# Editing an antibody against ribosomal protein uS17c

The target was small ribosomal subunit protein uS17c from Oomycota: MKPFFGKIVSNKMQKSVLVEVARIVKDPKYGKYYKKTKKFMAHDEENVCNIGDFVRLSPTRPLSKRKRWNVEEITRKAEV

The starting antibody Fv, numbered sequentially along each chain: VH: EVKLEESGGGLVQPGGSMKLSCAASGFKFKYFKMDWVRQSPEKGLEWVAEIDLEKNDYATNYAESVKGRFTISRDDSRSVVYLQMNNLKPEDTGIYYCTGGWRFYWGQGTTLTVSS VL: DIVLTQSPASLAVSLGQRATISCRASESLDNDIQTYLNWFQQKAGQPPKFLIYAAANLNSGVPARFSGSGSGTDFSLIIHPVEEDDTAVYFCQQSYDTPTTFGGGTKLEIK

Predicted structure:
């Protein structure tokens, strides 16, 4: 699987973050654009990510039913 | 604020060597993968090298045009990334940018001229 | 390596009008999670500035008159209305495969 990046939207759980990935897609029938989002649970071993950070995720073996991704790096820090 | 500041560029003869440095501040440097990207009128923007985090053993990758001649390294305690360039060629001439975070952050660049 | 071909090479647009810059990739930049096409702006004497990630998402601080569209191999950067501050060279860039590659650039001038 190819790594991807997204925005941290929750860091409430120990060593875990919720990452949102957004795409803009065109409705082929009507030509309108809409936002399609998906959320991924990822492992943050050192609890270093903040809400609003952008991170790169990589695949890992399942750490739980939903947690199959690692935070590999922070790509952009949250804006103040 | 995020800041990347390159240094070490200049004029060098073909076959020579040069070491670039990039000082980073305003972010948690050790959690960011770092790259060098160069720009010339002839080739435009060209990715040169990358270096990963300590947790990935500081793994490196290089553009084919520089492989074997250039070495990227980093010092997380000083928040600096380096580019050692050996056996320089005229086609290596350009502005060298330090970049981080999958190219979200860029420095101002340092100019390398390889000329007789 | 993935080749990005931009068109036109240069473009002159009247103040307040629409500028459209095209980028074509030699192979698809999509998977089922993300599109790996970005746009950069470079003004004379400055480093590139990140404008748009994942084909259509504006970077923070980028004015809403910039927009991106496209998928697969065909992408566009749209500036409407064009302002004098938009004089720059615009590059597309892919992060789908290593090595990451850039388009050749499109120079935008305000006439």
């Amino acid at each position: 699987m190819k790594p991807f990046f997204g925005k941290i939207v929750s860091n409430k759980m120990q060593k875990s973050v919720l990452v949102e990935v957004a795409r803009i897609v065109k409705d082929p029938k009507y030509g309108k654009y809409y936002k399609k989002t998906k959320k991924f649970m990822a492992h943050d071993e050192e609890n270093v990510c903040n809400i609003g950070d952008f991170v790169r995720l990589s695949p890992t073996r399942p750490l739980s039913k939903r947690k199959r991704w690692n935070v590999e790096e922070i790509t952009r820090k949250a804006e103040v | 604020e995020v800041k990347l500041e390159e240094s070490g560029g200049g004029l060098v003869q073909p076959g020579g060597s040069m070491k670039l440095s990039c000082a980073a501040s305003g972010f948690k440097f050790k959690y960011f993968k770092m790259d060098w990207v160069r720009q010339s009128p002839e080739k435009g923007l060209e990715w040169v090298a990358e270096i990963d985090l300590e947790k990935n053993d500081y793994a490196t990758n290089y553009a084919e045009s520089v492989k074997g001649r250039f070495t990227i390294s980093r010092d997380d305690s000083r928040s600096v990334v380096y580019l050692q360039m050996n056996n320089l060629k005229p086609e290596d001439t350009g502005i060298y940018y330090c970049t981080g975070g999958w190219r979200f952050y860029w420095g101002q660049g340092t100019t390398l001229t390889v000329s007789s | 390596d993935i080749v990005l071909t931009q068109s036109p090479a240069s473009l002159a647009v009247s103040l307040g009008q629409r500028a459209t810059i095209s980028c074509r990739a030699s192979e698809s930049l999509d998977n089922d999670i993300q599109t790996y096409l970005n746009w950069f702006q470079q003004k004379a004497g400055q480093p590139p500035k990140f404008l748009i990630y994942a084909a259509a998402n504006l970077n923070s601080g980028v004015p809403a008159r910039f927009s991106g569209s496209g998928s697969g191999t065909d992408f566009s950067l749209i500036i409407h209305p064009v302002e004098e501050d938009d004089t720059a060279v615009y590059f597309c860039q892919q992060s789908y495969d290593t090595p990451t590659t850039f388009g050749g650039g499109t120079k935008l001038e305000i006439k």

All structures and binding effects here were computed, and none was tested experimentally.

## Light-chain loops and framework

In round 1, following light Asp32→Tyr, the binder was predicted to hold the target more tightly. Both side chains at this CDR-L1 position only grazed target Arg23, so local contacts did not explain the gain. Farther away, heavy Gly26 gained a backbone hydrogen bond to target Lys77, while heavy Lys33 lost both its bond to target Glu73 and its close approach to the like-charged target Arg56. The variant became the reference, the design on which subsequent edits were made and judged.

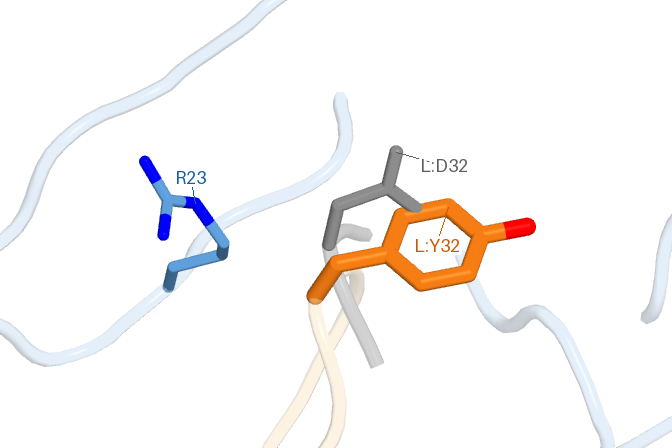
Light Asp32→Tyr beside target Arg23, with the old side chain gray, the new one orange and target residues blue. These views use one predicted model apiece and draw its polar contacts as dashes; the text counts only contacts that most of the models share.

Round 2 tried light Tyr53→Asp/Tyr96→Phe, and the predicted consequence was strengthened binding. At framework position 53, packing against target Phe54 and Arg76 gave way to a salt bridge with Arg76. In CDR-L3, phenylalanine kept the packing and backbone hydrogen bond to target Lys2. The new charge pair was a plausible cause, though neither edit was tested alone. Both entered the reference.

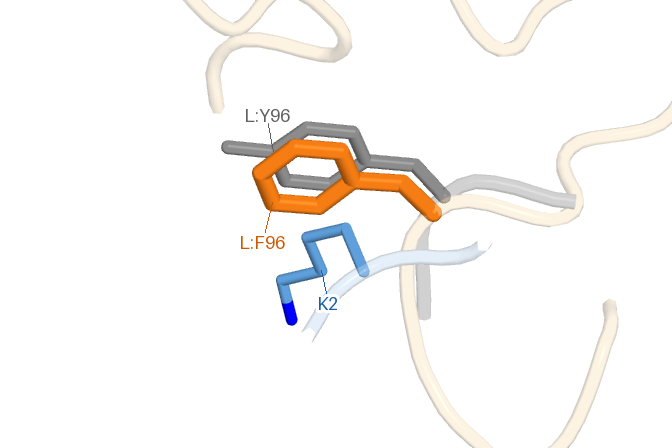
Light Tyr96→Phe beside target Lys2.

## CDR-H2 and the target's acidic strand

In round 3, the heavy Leu53→Phe variant was predicted to be a far worse binder than the reference. The ring still lay against target Glu73, and heavy Lys55 gained a salt bridge to target Glu72. However, heavy Lys28 lost its hydrogen bond to target Val48, and heavy Tyr31 lost its packing on target Glu46 and Val48. The extra bulk may have displaced CDR-H1. Leucine stayed.

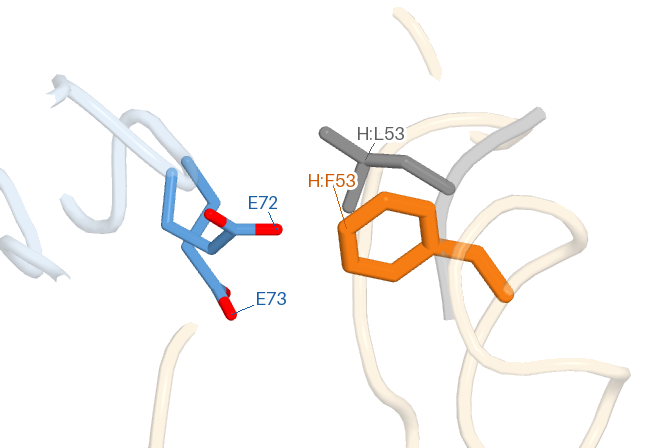
Heavy Leu53→Phe with target Glu72 and Glu73.

In round 4, heavy Lys55→Asp sharply decreased predicted affinity. The lysine had rested on target Glu72 and hydrogen-bonded to the backbone of target Val71 and Glu72, whereas the variant had no reliable binding pose. A short, negative side chain probably could not replace a long, positive hydrogen-bond donor beside this acidic strand. Lysine was retained.

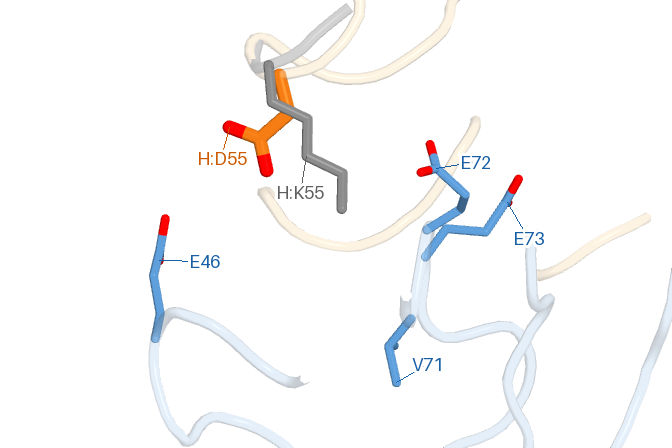
Heavy Lys55→Asp, overlaid on the earlier pose, with target Glu46, Val71, Glu72 and Glu73.

## Aromatic residues facing the target's two ends

In round 5, following heavy Tyr105→Arg/light Tyr36→Phe, the binder was expected to bind far less tightly. Heavy Tyr105, in CDR-H3, had packed against target Arg76 and hydrogen-bonded to the target's Lys77 backbone. Light Tyr36, in CDR-L1, had touched target Lys2, Pro3 and Phe5 and bonded to the Pro3 backbone. No convincing pose emerged. Either the arginine's like charge or the missing light-chain hydroxyl could have contributed, and both edits were dropped.

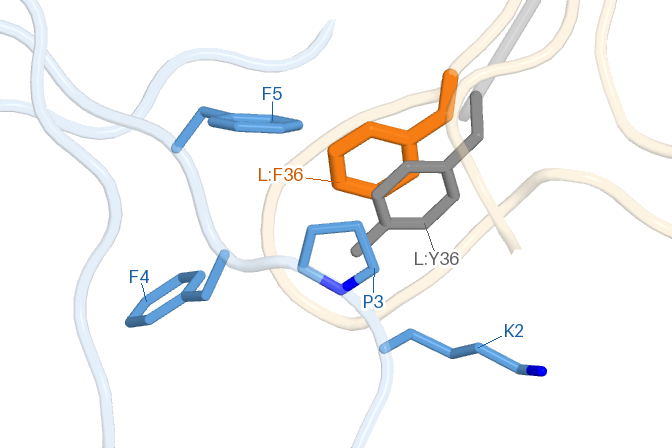
Light Tyr36→Phe, overlaid on the earlier pose, with target Lys2, Pro3, Phe4 and Phe5.

Round 6 tried heavy Tyr105→Val alone, and the computed consequence was greatly weakened binding. The complex again could not be placed with confidence. Valine is uncharged, which suggested that losing the tyrosine's broad ring and hydroxyl was costly even without repulsion from target Arg76. Tyrosine stayed.

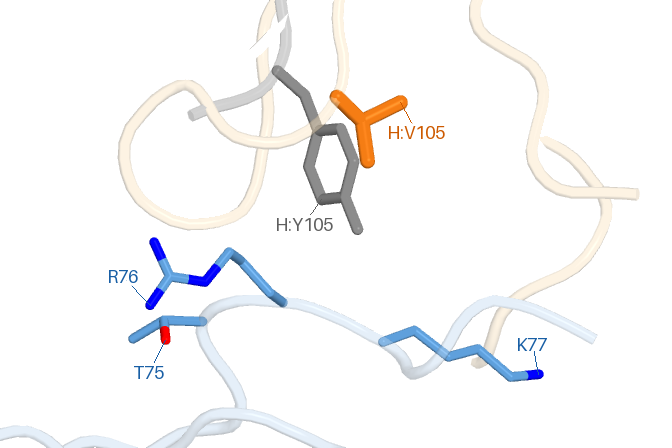
Heavy Tyr105→Val with target Thr75, Arg76 and Lys77.

In round 7, the heavy Phe32→Tyr/heavy Phe104→Tyr/light Phe96→Trp variant was predicted to be a better binder than the reference. Heavy Tyr32, in CDR-H1, kept the packing on target Ile74 and Thr75 and exchanged contact with target Arg76 for a hydrogen bond to the target's Lys77 backbone. Heavy Tyr104 still lay against Arg76, and light Trp96 preserved the contacts with target Lys2. The added hydrogen bond may have helped, but no edit was isolated. All three were carried forward.

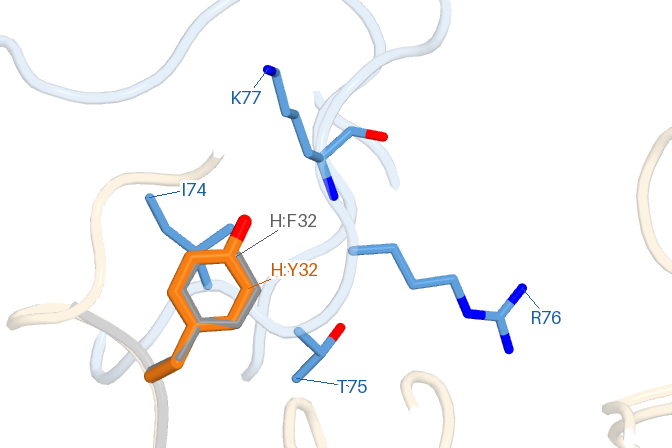
Heavy Phe32→Tyr with target Ile74, Thr75, Arg76 and Lys77.

In round 8, heavy Gly26→Gln/heavy Tyr104→Gln/light Trp96→Tyr greatly decreased modelled affinity. Heavy position 26 lost its backbone bond to target Lys77, perhaps because glutamine could not adopt glycine's conformation. Heavy Gln104 still touched target Arg76, though without a ring, and light Tyr96 kept the contacts with target Lys2. Elsewhere, heavy Tyr31 lost its packing on target Glu46. The reference was unchanged.

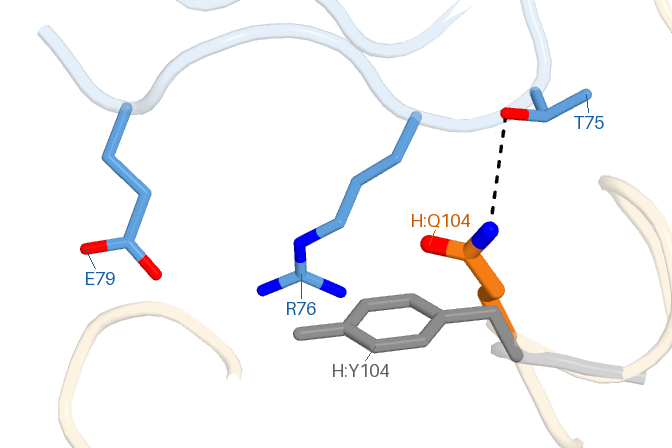
Heavy Tyr104→Gln with target Thr75, Arg76 and Glu79.

## CDR-L2 and other loop contacts

In round 9, following light Ser60→His, the binder was predicted to bind about as tightly as the reference. A hydrogen bond from this CDR-L2 position to target Glu79 was replaced by packing on the same residue, apparently an even trade. Serine was kept.

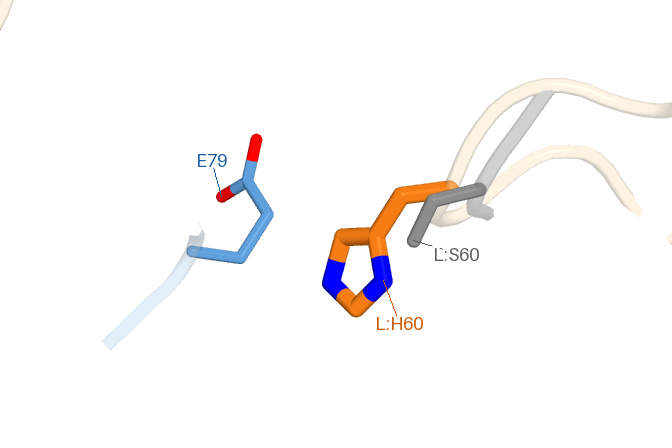
Light Ser60→His beside target Glu79.

Round 10 combined heavy Lys55→His/light Gln34→Leu/light Ala56→Ile, and the predicted consequence was much weaker binding. No dependable pose was found. Histidine lacked the reach and steady charge of heavy Lys55, leucine could not make light Gln34's hydrogen bond to the target's Phe5 backbone, and isoleucine added bulk where light Ala56 had met target Ile24. Any of these could have mattered, and none was kept.

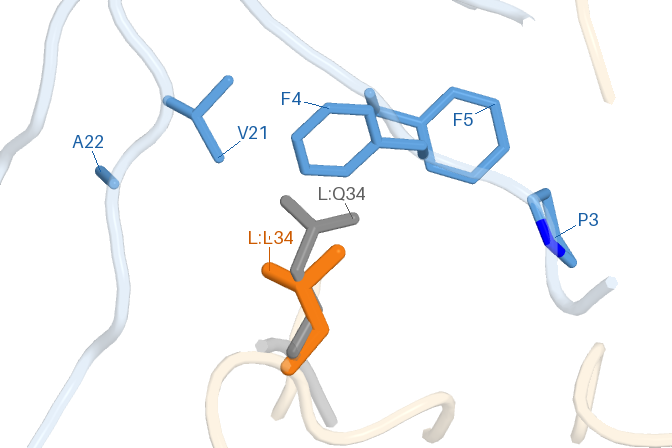
Light Gln34→Leu, overlaid on the earlier pose, with target Pro3, Phe4, Phe5, Val21 and Ala22.

## CDR-H1, CDR-H3 and their neighbours

In round 11, the heavy Phe27→Gly/heavy Tyr31→Phe/light Ile33→Ala variant was modelled as a far worse binder. Heavy Tyr31 had hydrogen-bonded to target Glu46, packed on target Glu46, Val48 and Ile74, and paired backbones with Ile74. Phenylalanine merely brushed target Glu73 and Ile74. Heavy position 27 lost its marginal contact with target Lys77, while light Ala33 still touched target Phe4. Heavy Gly26 and Lys28 also lost their hydrogen bonds, suggesting that CDR-H1 had loosened as a whole. The edits were discarded.

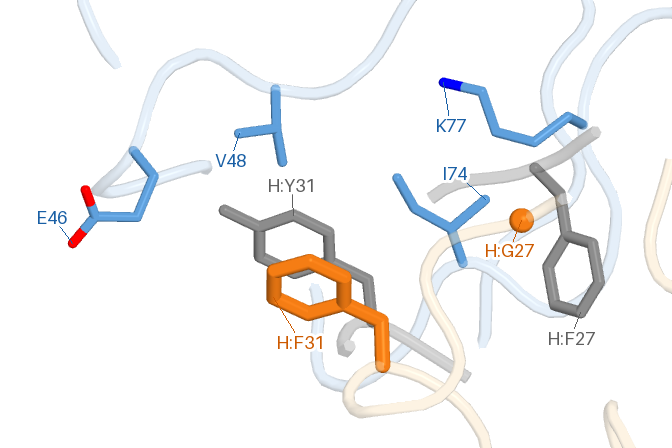
Heavy Tyr31→Phe and Phe27→Gly with target Glu46, Val48, Ile74 and Lys77.

In round 12, heavy Lys33→Trp/Tyr104→Asp steeply lowered predicted affinity. Heavy Lys33 had scarcely reached target Glu73, and heavy Tyr104 had lain against target Arg76. Aspartate might have paired with that arginine, but the variant had no trustworthy pose. Crowding by tryptophan and loss of the tyrosine ring were both possible causes. Neither edit was kept.

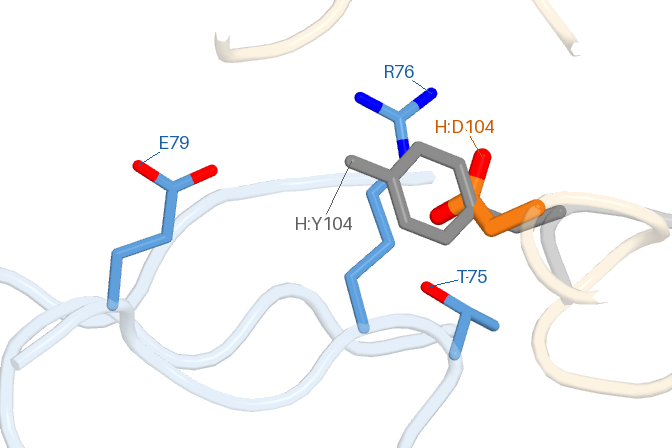
Heavy Tyr104→Asp, overlaid on the earlier pose, with target Thr75, Arg76 and Glu79.

In round 13, following heavy Tyr32→Arg/heavy Gly101→Thr/light Tyr36→Val, the binder was expected to bind much less tightly. The edits removed tyrosines that had bonded to the target backbone at Lys77 and Pro3, and added a side chain where heavy Gly101 had skimmed target Thr75. With the pose uncertain, their effects could not be separated. The reference stood.

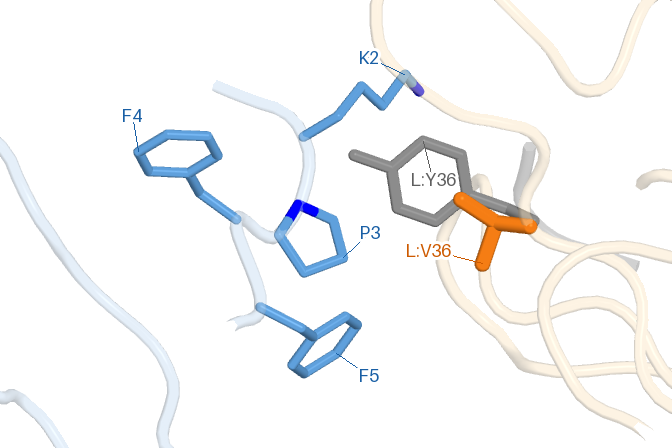
Light Tyr36→Val, overlaid on the earlier pose, with target Lys2, Pro3, Phe4 and Phe5.

Round 14 tried heavy Tyr32→Thr/Tyr104→Phe, and the computed consequence was weakened binding. Threonine bonded to the target's Ile74 backbone but gave up the packing on target Ile74 and Thr75 and the bond to target Lys77. Nearby, heavy Trp102 lost its packing on target Glu73 and Thr75. Heavy Phe104 still met target Arg76, as in earlier references, so the missing ring at heavy position 32 seemed the likelier cause. Both tyrosines stayed.

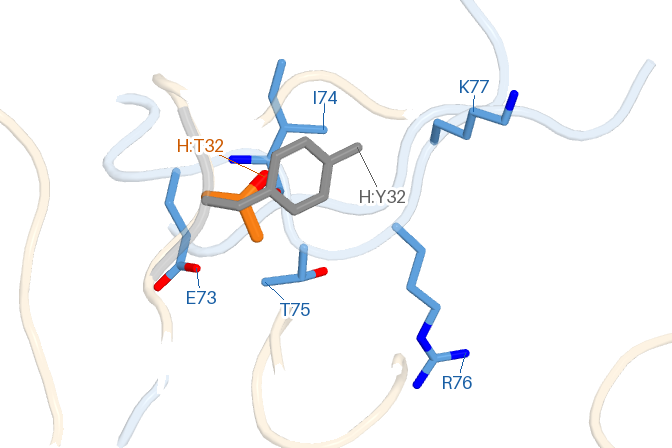
Heavy Tyr32→Thr with target Glu73, Ile74, Thr75, Arg76 and Lys77.

In round 15, the heavy Leu53→Trp/heavy Tyr104→Gln/light Ile33→Leu variant was predicted to be a much poorer binder. Tryptophan added packing and a hydrogen bond at target Glu72, while the other edited positions still touched target Arg76 and Phe4. Yet heavy Lys28 lost its bond to target Val48, and heavy Tyr31 let go of target Glu46. This echoed round 3, suggesting that a large ring at heavy position 53 disturbed CDR-H1. The variant was set aside.

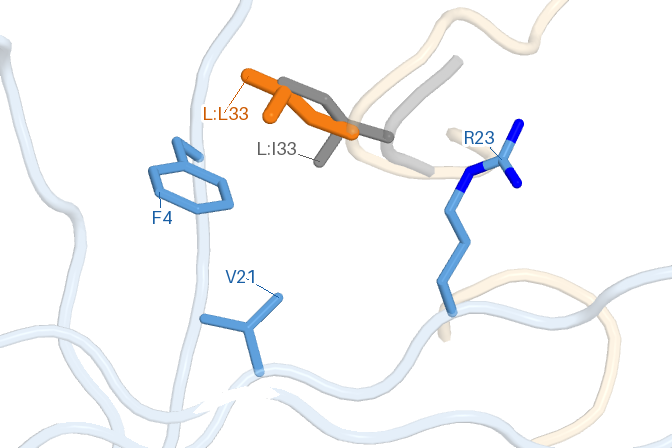
Light Ile33→Leu with target Phe4, Val21 and Arg23.

In round 16, heavy Tyr105→Met greatly reduced modelled affinity and left no well-defined pose. Methionine is longer than valine, but it too lacks a flat ring to lay against target Arg76 and a hydroxyl to bond with the target's Lys77 backbone. Tyrosine again stayed.

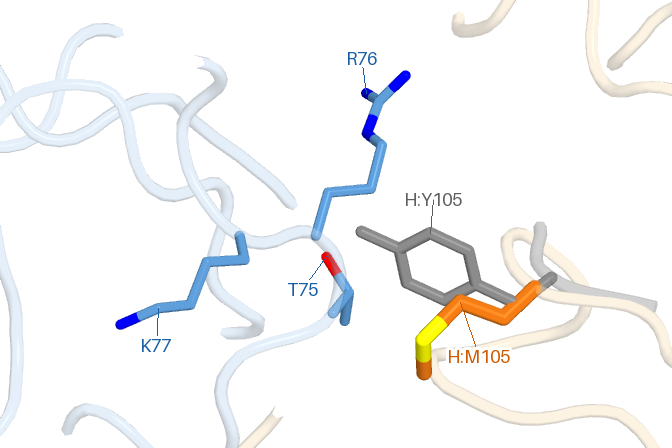
Heavy Tyr105→Met with target Thr75, Arg76 and Lys77.

In round 17, following heavy Lys28→Trp, the binder was predicted to bind far less tightly. Lysine had packed on target Val48 and hydrogen-bonded to its backbone, whereas tryptophan made no lasting target contact. The rigid ring probably could not follow the flexible lysine's path to that loop, and the edit was dropped.

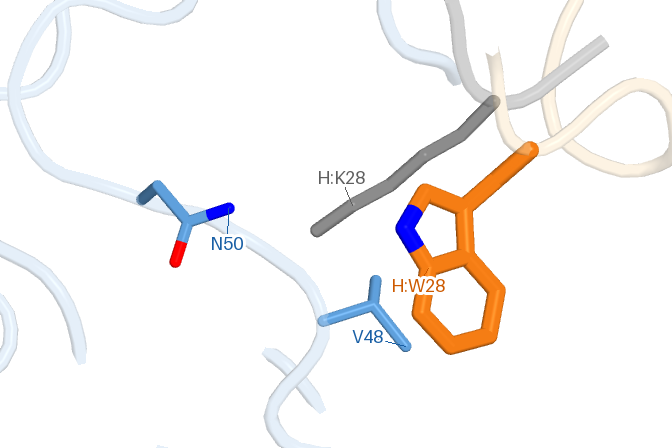
Heavy Lys28→Trp with target Val48 and Asn50.

Round 18 tried heavy Tyr31→Lys, and the predicted consequence was severely weakened binding. Lysine could in principle have paired with target Glu46, but no credible pose resulted. Together with round 11, this suggested that the site needed both a ring against target Val48 and Ile74 and a hydroxyl for Glu46. Tyrosine was retained.

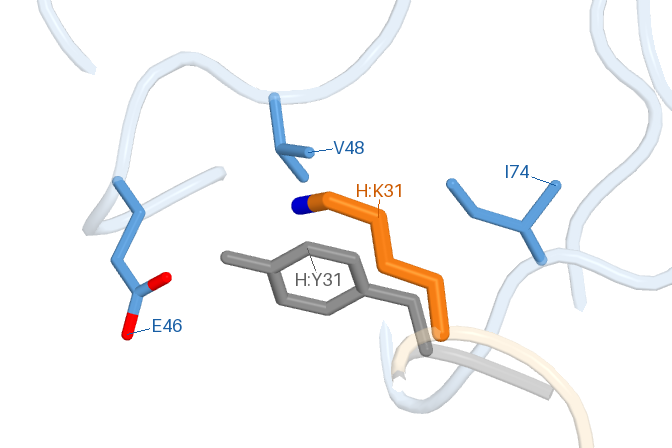
Heavy Tyr31→Lys, overlaid on the earlier pose, with target Glu46, Val48 and Ile74.

## The interface as a whole

The best design was the reference from round 7, carrying heavy Phe32→Tyr/Phe104→Tyr and light Asp32→Tyr/Tyr53→Asp/Tyr96→Trp. It had a confidently modelled interface and was predicted to bind far better than the starting antibody.

Its sequence was: VH: EVKLEESGGGLVQPGGSMKLSCAASGFKFKYYKMDWVRQSPEKGLEWVAEIDLEKNDYATNYAESVKGRFTISRDDSRSVVYLQMNNLKPEDTGIYYCTGGWRYYWGQGTTLTVSS VL: DIVLTQSPASLAVSLGQRATISCRASESLDNYIQTYLNWFQQKAGQPPKFLIDAAANLNSGVPARFSGSGSGTDFSLIIHPVEEDDTAVYFCQQSWDTPTTFGGGTKLEIK

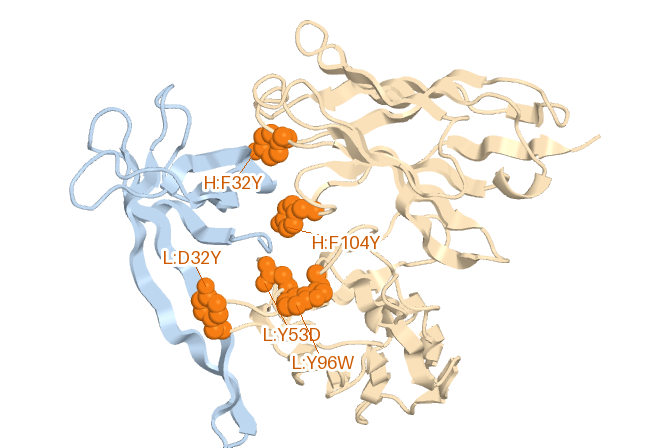
The whole final complex, with the target pale blue, the binder pale orange and side chains that differ from the start as orange spheres.

On the heavy chain, the predictions favored tyrosines that combined packing with hydrogen bonding: Tyr31 at target Glu46, Val48 and Ile74, and Tyr32 and Tyr105 along the target's Ile74–Lys77 stretch. They also favored long, flexible donors, with heavy Lys28 reaching the target's Val48 backbone and heavy Lys55 its Val71–Glu72 backbone. Heavy Trp102 spanned target Pro3, Phe5, Arg56, Glu73 and Thr75, but was never varied.

On evidence from combined edits, the predictions favored surrounding target Arg76 with an acid at light position 53 and a ring at heavy position 104, and keeping heavy Gly26. At the target's N-terminus, the favored design offered backbone hydrogen bonds from light Gln34 and Tyr36, with an aromatic at light position 96 and light Asp97 engaging target Lys2. Light position 60 accepted serine or histidine.

The predictions disfavored large rings at heavy positions 28 and 53, an acid at heavy position 55, and the replacements tried for heavy Tyr31 and Tyr105. Variants that gained local contacts while loosening CDR-H1's hold on target Glu46 and Val48 were predicted to bind far worse.